# A minibinder against a Pseudomonadota AAA family ATPase

The binder covered a broad surface of this AAA family ATPase from Pseudomonadota, where exposed loops lay between helices rich in acidic side chains. Nothing was assayed: all structures and effects on binding were model predictions.

Target sequence: MLTVPLERIDRERRMVERRIRLARFPHTKSFDTFDFAAQPSLNKPLVVELARCEWITTRSNIIALGPSGTGKTHVALALGLAACQKGHSVAFVTAAALVHELMEARDERRLRQLQKHLASVKLLILDELGYVPFTAVGSELLFEVLSQRYERGSTLITSNLPFDEWTSVFGSERLTGALLDRLTHHVHILEMNGGSYRLASSRKRQKHSHHAQQEEVPPP

Starting binder: DEKLKEFKKERKALFDEKMAAQKKLVKKYEEKLDKAKSKKERKKLISEFFEEGFEMVKGFDERREKLMKEYGMPGKYVQFYDEFMNKIYGR

The predicted pose of the binder on its target:
């Protein structure tokens, strides 16, 4: 029979509550309120496994892709909540708000403090990457935040942009390619498109970084 | 195959239009920021840039989603990854 002191249970609960507060979630969302039937393209067994947060321990990343309104943010918030409950520090921010804050922090000479904080959390959730207006300064600052986390922390990104259009956020194909190579080194991709589609290809796909390639581009 | 080639052409044209519009918006606000006389004015201009930029990006996002729907490709986000990475690293 396992016994745990009441003081330890209460301390652990307060620590979870503190992590949730510090994450700055716009809403508290769990998987209990997510309608998986409304998103049939989403790999439910994978999401259930990801809710165990082993991917954060191994410093893997998640990229949730799909059109607006398909539940990407709900899944991100639910995974963020699970991470807090599992003892991981979390920061949630929209991409536009982060870039705006990075630019202001640079002007106010507090950029290093902000960068240190963003590098230190176990999970950074960057929501709505596709809604960031481009600037050269903002793109470089955002790139630095994400690059500093490579192999050091987990990043969850939600985006309504196909990968090749991420150049509209980062300004150059070279910079975008370098970032994607790092992000997808250890990645889980969640495809949330509101339904299945049948462009001349498979009616069903496995989502894995090594298995995401299409065999339609022949070698030279 | 001809439909896919046409889709890629129209998608690229839309993306190039977006990049040009972003460049123009950035130049507009860089000129305004160069004339700003206070930190308060600079913060206001940066906020206006993000407000105007957000609406511009939202408009292009809606146009891209409509284009993908017209060609029967809504939500086909992952399959362009290999083409992009091969372009950068494998060409």
């Amino acid at each position: 029979m396992l016994t745990v002191p009441l003081e330890r249970i209460d301390r652990e609960r307060r620590m979870v509550e503190r992590r949730i507060r510090l994450a700055r979630f716009p809403h508290t969302k769990s998987f209990d309120t997510f309608d998986f039937a409304a998103q049939p393209s989403l790999n439910k067994p994978l999401v259930v496994e990801l809710a165990r947060c082993e991917w954060i321990t191994t410093r893997s990343n998640i990229i949730a892709l799909g059109p607006s309104g398909t539940g990407k943010t709900h899944v991100a918030l639910a995974l963020g909540l699970a991470a807090c409950q599992k003892g991981h520090s979390v920061a949630f921010v929209t991409a536009a708000a982060l870039v705006h804050e990075l630019m202001e922090a640079r002007d106010e000479r507090r950029l290093r403090q902000l960068q240190k904080h963003l590098a230190s959390v176990k999970l950074l959730i960057l929501d709505e990457l596709g809604y960031v207006p481009f600037t050269a300064v903002g793109s470089e600052l955002l790139f630095e935040v994400l690059s500093q986390r490579y192999e050091r922390g987990s990043t969850l990104i939600t985006s309504n942009l196909p990968f090749d259009e991420w150049t509209s956020v980062f300004g150059s194909e070279r910079l975008t390619g370098a970032l994607l190579d790092r992000l997808t080194h250890h990645v889980h991709i969640l495809e949330m498109n509101g339904g299945s589609y049948r462009l001349a290809s498979s009616r069903k796909r496995q989502k894995h970084s090594h298995h995401a390639q299409q065999e339609e581009v022949p070698p030279p | 195959d001809e439909k896919l080639k046409e889709f890629k052409k129209e998608r690229k044209a839309l993306f190039d239009e977006k990049m040009a519009a972003q460049k123009k918006l950035v130049k507009k606000y860089e000129e305004k920021l160069d004339k700003a006389k206070s930190k308060k004015e600079r913060k206001k201009l940066i906020s206006e840039f993000f407000e105007e930029g957000f609406e511009m990006v939202k408009g292009f996002d809606e146009r891209r989603e409509k284009l993908m729907k017209e060609y029967g490709m809504p939500g086909k986000y992952v399959q362009f990854y290999d083409e992009f990475m091969n372009k950068i690293y494998g060409r």

Binder helices 1 and 2 flanked the target's Y131–T135 loop, and helix 2 also reached target H100 and M103. A binder loop lay against target L65–P67 and N160–P162, while helix 3 followed target E173–T184. Each variant was compared with the working design, the best so far, and its replacements were dropped unless stated otherwise.

## The binder loop and adjoining helices

For M68Y in helix 2 with V78S in the loop, the model expected binding to rise. Binder V78 had rested against target E191; serine hydrogen-bonded to that residue and packed on target F163. A hydroxyl plausibly suited the acidic neighbour better than a hydrocarbon did. Binder Y68 only grazed target P162 and E165, where methionine had made no steady contact. Neither replacement was tested alone, and both entered the working design.

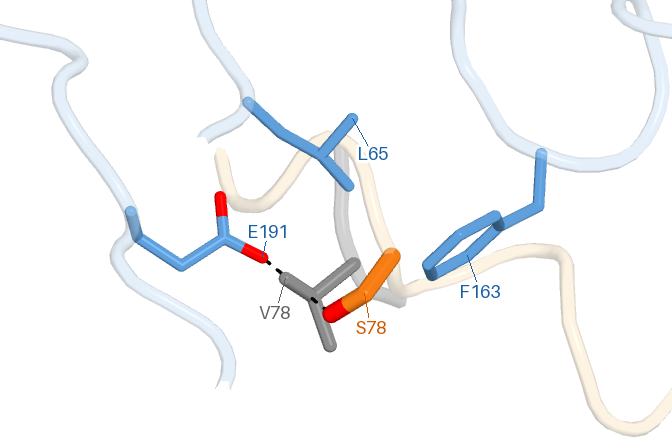
V78S near target L65, F163 and E191, with the old binder overlaid on the new pose; old side chains are gray, new ones orange and target residues blue. Throughout, dashed lines are the polar contacts of just the one model drawn; the text counts only contacts that most of the models share.

Predicted binding strength for the variant with V26I in helix 1, Y68M and S78V was lower than for the working design. Valine packed on target E191 and L199 but lost serine's hydrogen bonds, and methionine again found no steady partner. Binder I26 met target F134 much as valine had, so the two reversions seemed the likelier cause.

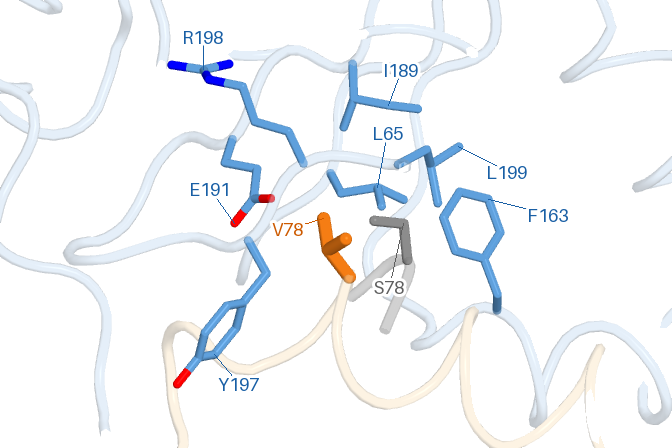
S78V near target L65, F163, E191 and L199.

With R64Y in helix 2 and Y77H in the loop, predicted binding worsened sharply. Binder R64 had hydrogen-bonded to the backbone of target N160, and binder Y77 had nestled among target L65–P67 and N160–P162. The smaller, more polar histidine may have filled that site poorly, but the model could not place this variant reliably, so its contacts were unknown.

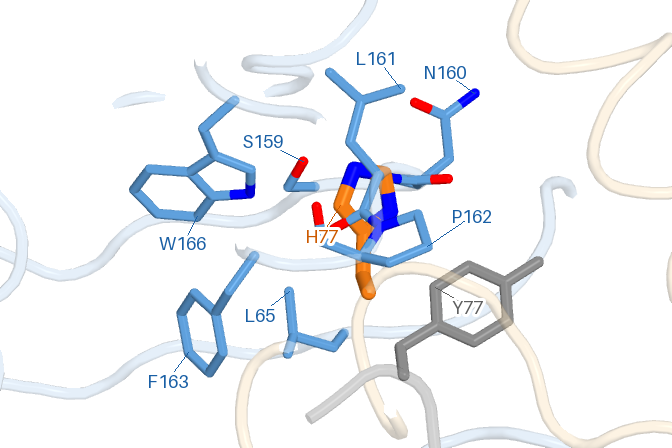
Y77H near target L65 and N160–F163, with the variant overlaid on the earlier design's pose.

## Helix 2 across the target loops

For F15N in helix 1 with F54A and V57I in helix 2, the model expected binding to hold. Asparagine kept phenylalanine's contact with target E165 but lost T167 and S168, and alanine gave up the packing on target Y131. Isoleucine extended valine's reach from target Y131 to V132 and P133, perhaps offsetting the loss of the two rings.

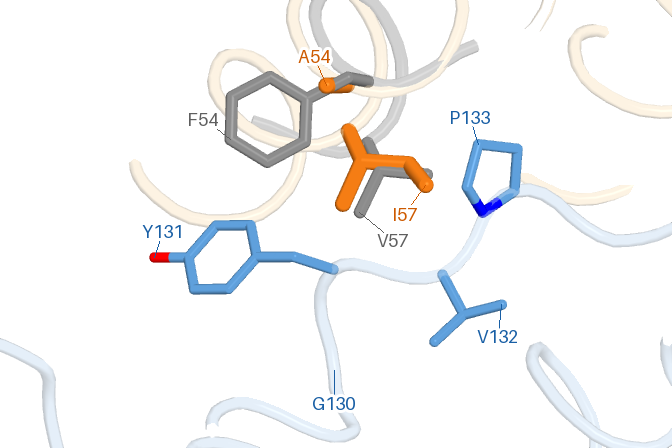
V57I and F54A beside target Y131, V132 and P133.

The variant combining K43H and R64M in helix 2 with Y77W was predicted to bind far more weakly than the working design. Histidine touched target E108 as well as lysine's partner E104, while methionine lost arginine's hydrogen bond to target N160. Tryptophan packed on the same residues as tyrosine but lacked its backbone hydrogen bond to target E191. Positions 64 and 77 had now changed together in two large declines, leaving their roles entangled.

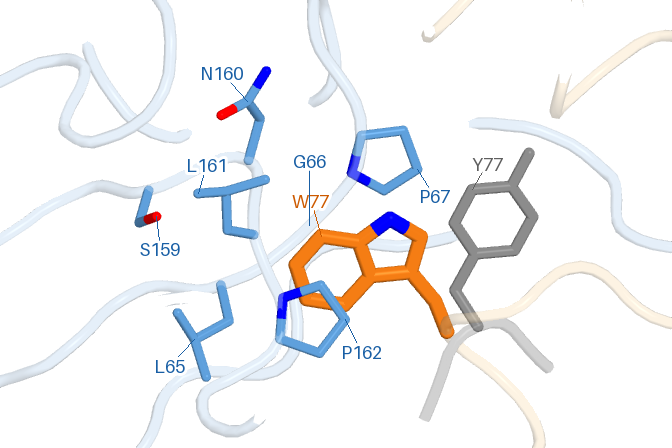
Y77W among target L65–P67 and N160–P162, with the old binder overlaid on the new pose.

Predicted binding improved with V57L, P74E in the loop and I88V in helix 3. Leucine covered target Y131, V132 and P133, a largely nonpolar patch where valine had reached only Y131. Binder position 74 still just brushed target N193, and position 88 still packed on target E173. Leucine offered the most visible explanation, although isoleucine had reached the same residues in a variant with no net gain. All three replacements joined the working design.

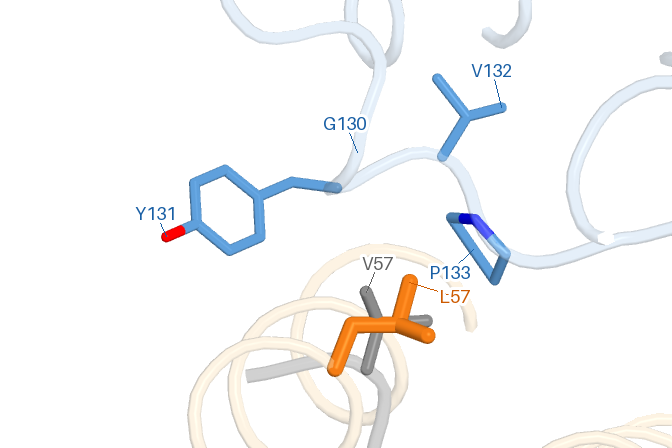
V57L beside target Y131, V132 and P133.

## Contacts with the target helices

For I46M in helix 2 with V88A, the model expected little change in binding. Methionine packed on target M103, whereas isoleucine had only skimmed target H100 and D107. Alanine kept valine's contact with target E173, suggesting that little bulk was needed there.

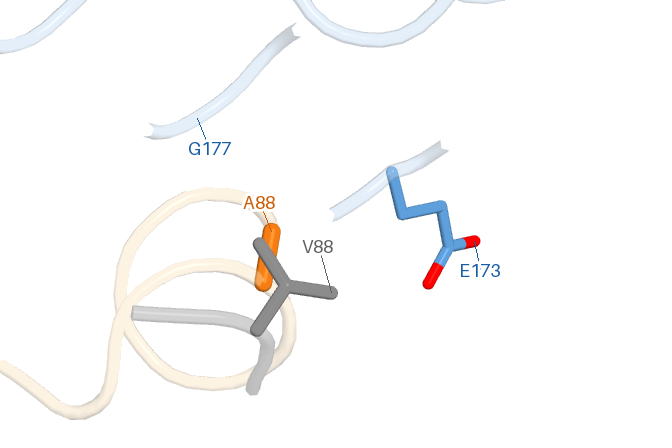
V88A near target E173 and G177.

Computed binding strength for the variant with S47D in helix 2 and M85K in helix 3 fell below the working design's. Serine had hardly reached target H100; aspartate hydrogen-bonded to it but put a negative charge near target E104. The salt bridge from binder K43 to target E108 also disappeared. Lysine lost methionine's packing on target G177, L180 and D181 and found no steady partner. Repulsion, lost packing or both could have been responsible.

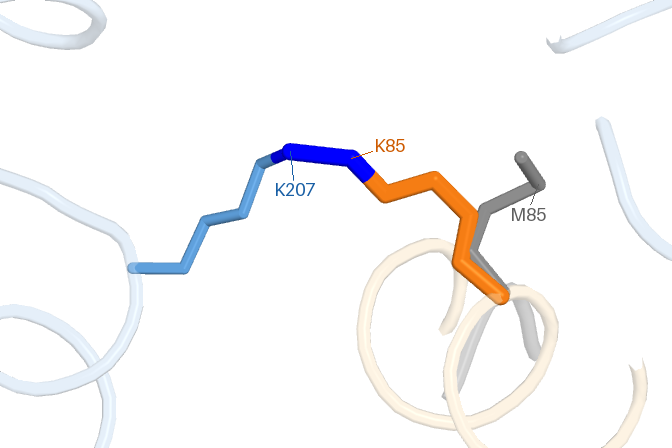
M85K with target K207, the old binder overlaid on the new pose.

With R11K and K18R in helix 1 and Y89L in helix 3, predicted binding stayed steady. Binder K11 kept arginine's salt bridge to target D164 and added E165, as suited another positive side chain. Binder R18 retained the hydrogen bond to target S168 and added one to the backbone of G130. Leucine traded tyrosine's packing on target G177 and A178 for D181.

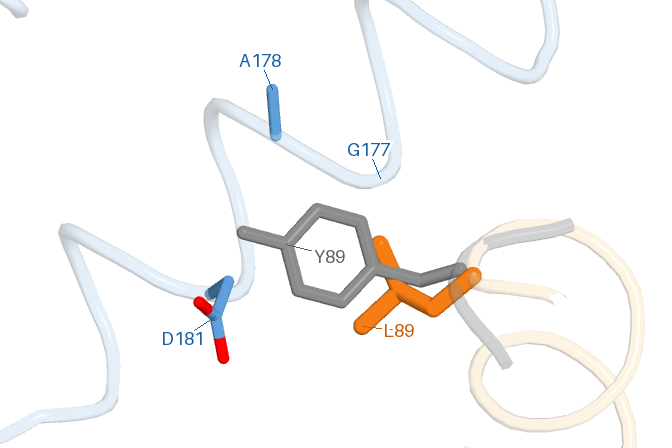
Y89L near target G177, A178 and D181.

For V26A, I46L and V88A, the model expected binding to stay about the same. Leucine packed on target H100, M103 and E104, turning isoleucine's glancing contact into a fuller one without evident benefit. Binder A26, like valine, only grazed target F134, and A88 still met target E173.

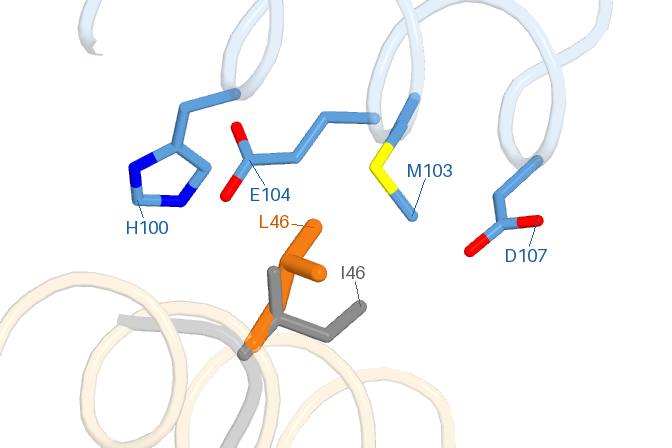
I46L beside target H100, M103, E104 and D107.

## Helix 1 and its neighbours

Predicted binding strength for the K18R, V26F and R64G variant was level with the working design. Binder R18 again added the target G130 backbone to its bond with S168, and also packed on L161. Phenylalanine settled on target F134 and T135, which valine had barely reached. Glycine lost all of R64's contacts, including the bond to target N160 and a salt bridge to E165. The other replacements may have compensated, but R64 appeared dispensable here, shifting suspicion for the earlier large declines toward binder position 77.

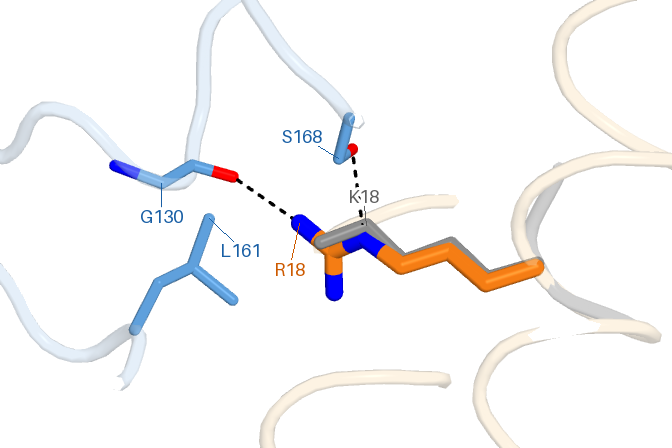
K18R near target G130, L161 and S168, with the old binder overlaid on the new pose.

Predicted binding worsened with K18F and Q22T in helix 1 plus S47D. Phenylalanine packed on target S168 but could not supply lysine's hydrogen bond. The shorter threonine touched target F134 but lost glutamine's bonds to the backbones of F134 and S168. Binder D47 again bonded to target H100, and the binder K43 salt bridge again vanished, so the cost could not be assigned to helix 1 alone.

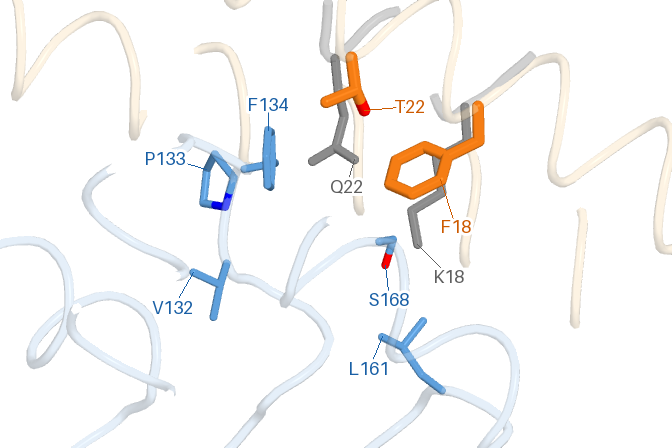
Q22T and K18F near target P133, F134, L161 and S168.

## In and around helix 3

For K9A in helix 1 with F80L in helix 3, the model expected binding to fall. Neither position touched the target steadily before or after, so the contacts offered no explanation.

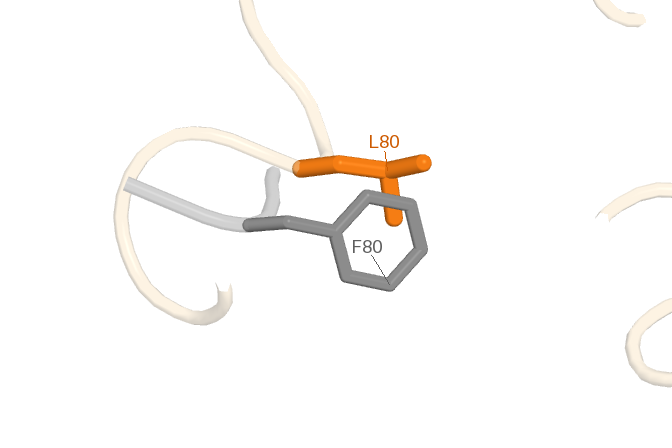
F80L, with no target residue close enough to be drawn.

Modelled binding strength for the S78G, V88A and Y89L variant roughly matched the working design's. Glycine reduced serine's packing on target F163 to a light touch, suggesting that the hydroxyl was not essential. Alanine stayed on target E173, while leucine kept tyrosine's contact with target G177 and exchanged A178 for D181.

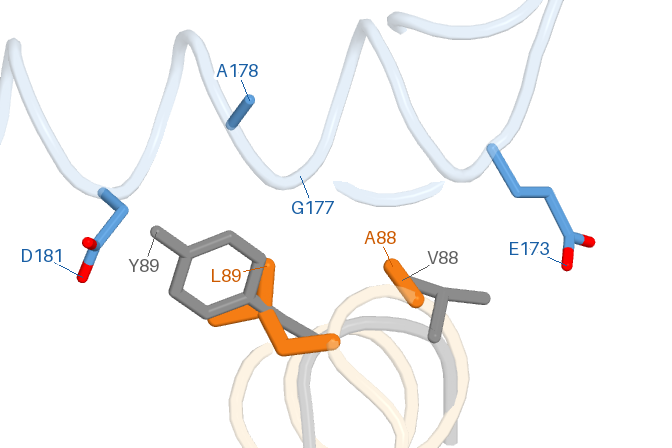
Y89L and V88A near target E173, G177, A178 and D181.

With F80L and V88A, predicted binding worsened. Alanine only brushed target E173, on which valine had packed, and position 80 remained out of contact. V88A had appeared in several level variants, whereas both variants with F80L declined. Binder F80 may therefore have supported the binder's own fold.

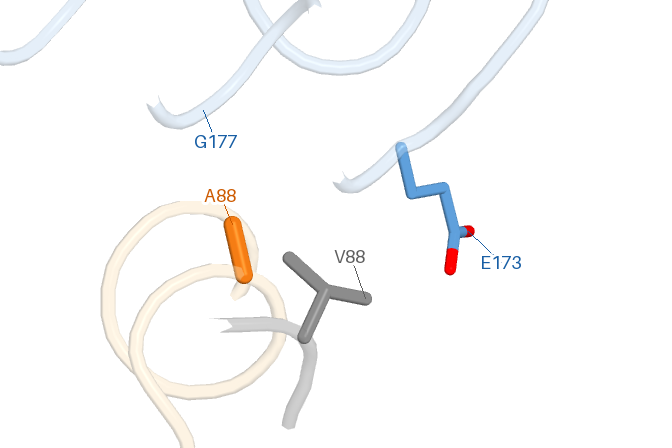
V88A beside target E173 and G177.

## What the target surface favored

The best design carried V57L, M68Y, P74E, V78S and I88V. It was predicted to bind far better than the starting binder, with a confidently modelled interface.

Final binder: DEKLKEFKKERKALFDEKMAAQKKLVKKYEEKLDKAKSKKERKKLISEFFEEGFEMLKGFDERREKLYKEYGMEGKYSQFYDEFMNKVYGR

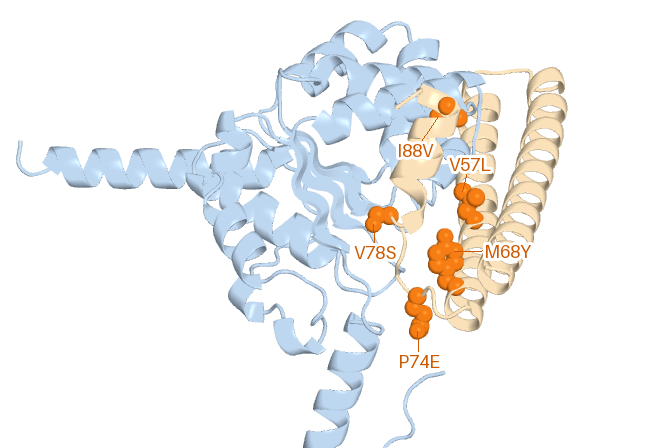
The final complex, with the target pale blue, the binder pale orange and side chains that differ from the start as orange spheres.

The predictions favored keeping binder Y77 among target L65–P67 and N160–P162, a small residue at 78 beside target F163, and an aliphatic residue such as leucine at 57 over target Y131–P133. They also favored hydrogen-bond donors at binder positions 18 and 22, methionine at 85 and phenylalanine at 80. All these preferences were inferred from combined replacements.

Binder F49 and F50 covered target P133 and its surroundings, D61 hydrogen-bonded to target S68, Y131 and N160, and Y81 and F84 packed around target L180. These contacts persisted, but the positions were never varied. Positive side chains at binder positions 11, 42, 43 and 87 complemented the target's acidic residues, while 26, 46, 88 and 89 appeared tolerant.

The predictions argued against replacing binder Y77, especially together with R64, and against aspartate at 47, valine at 78, lysine at 85 and leucine at 80.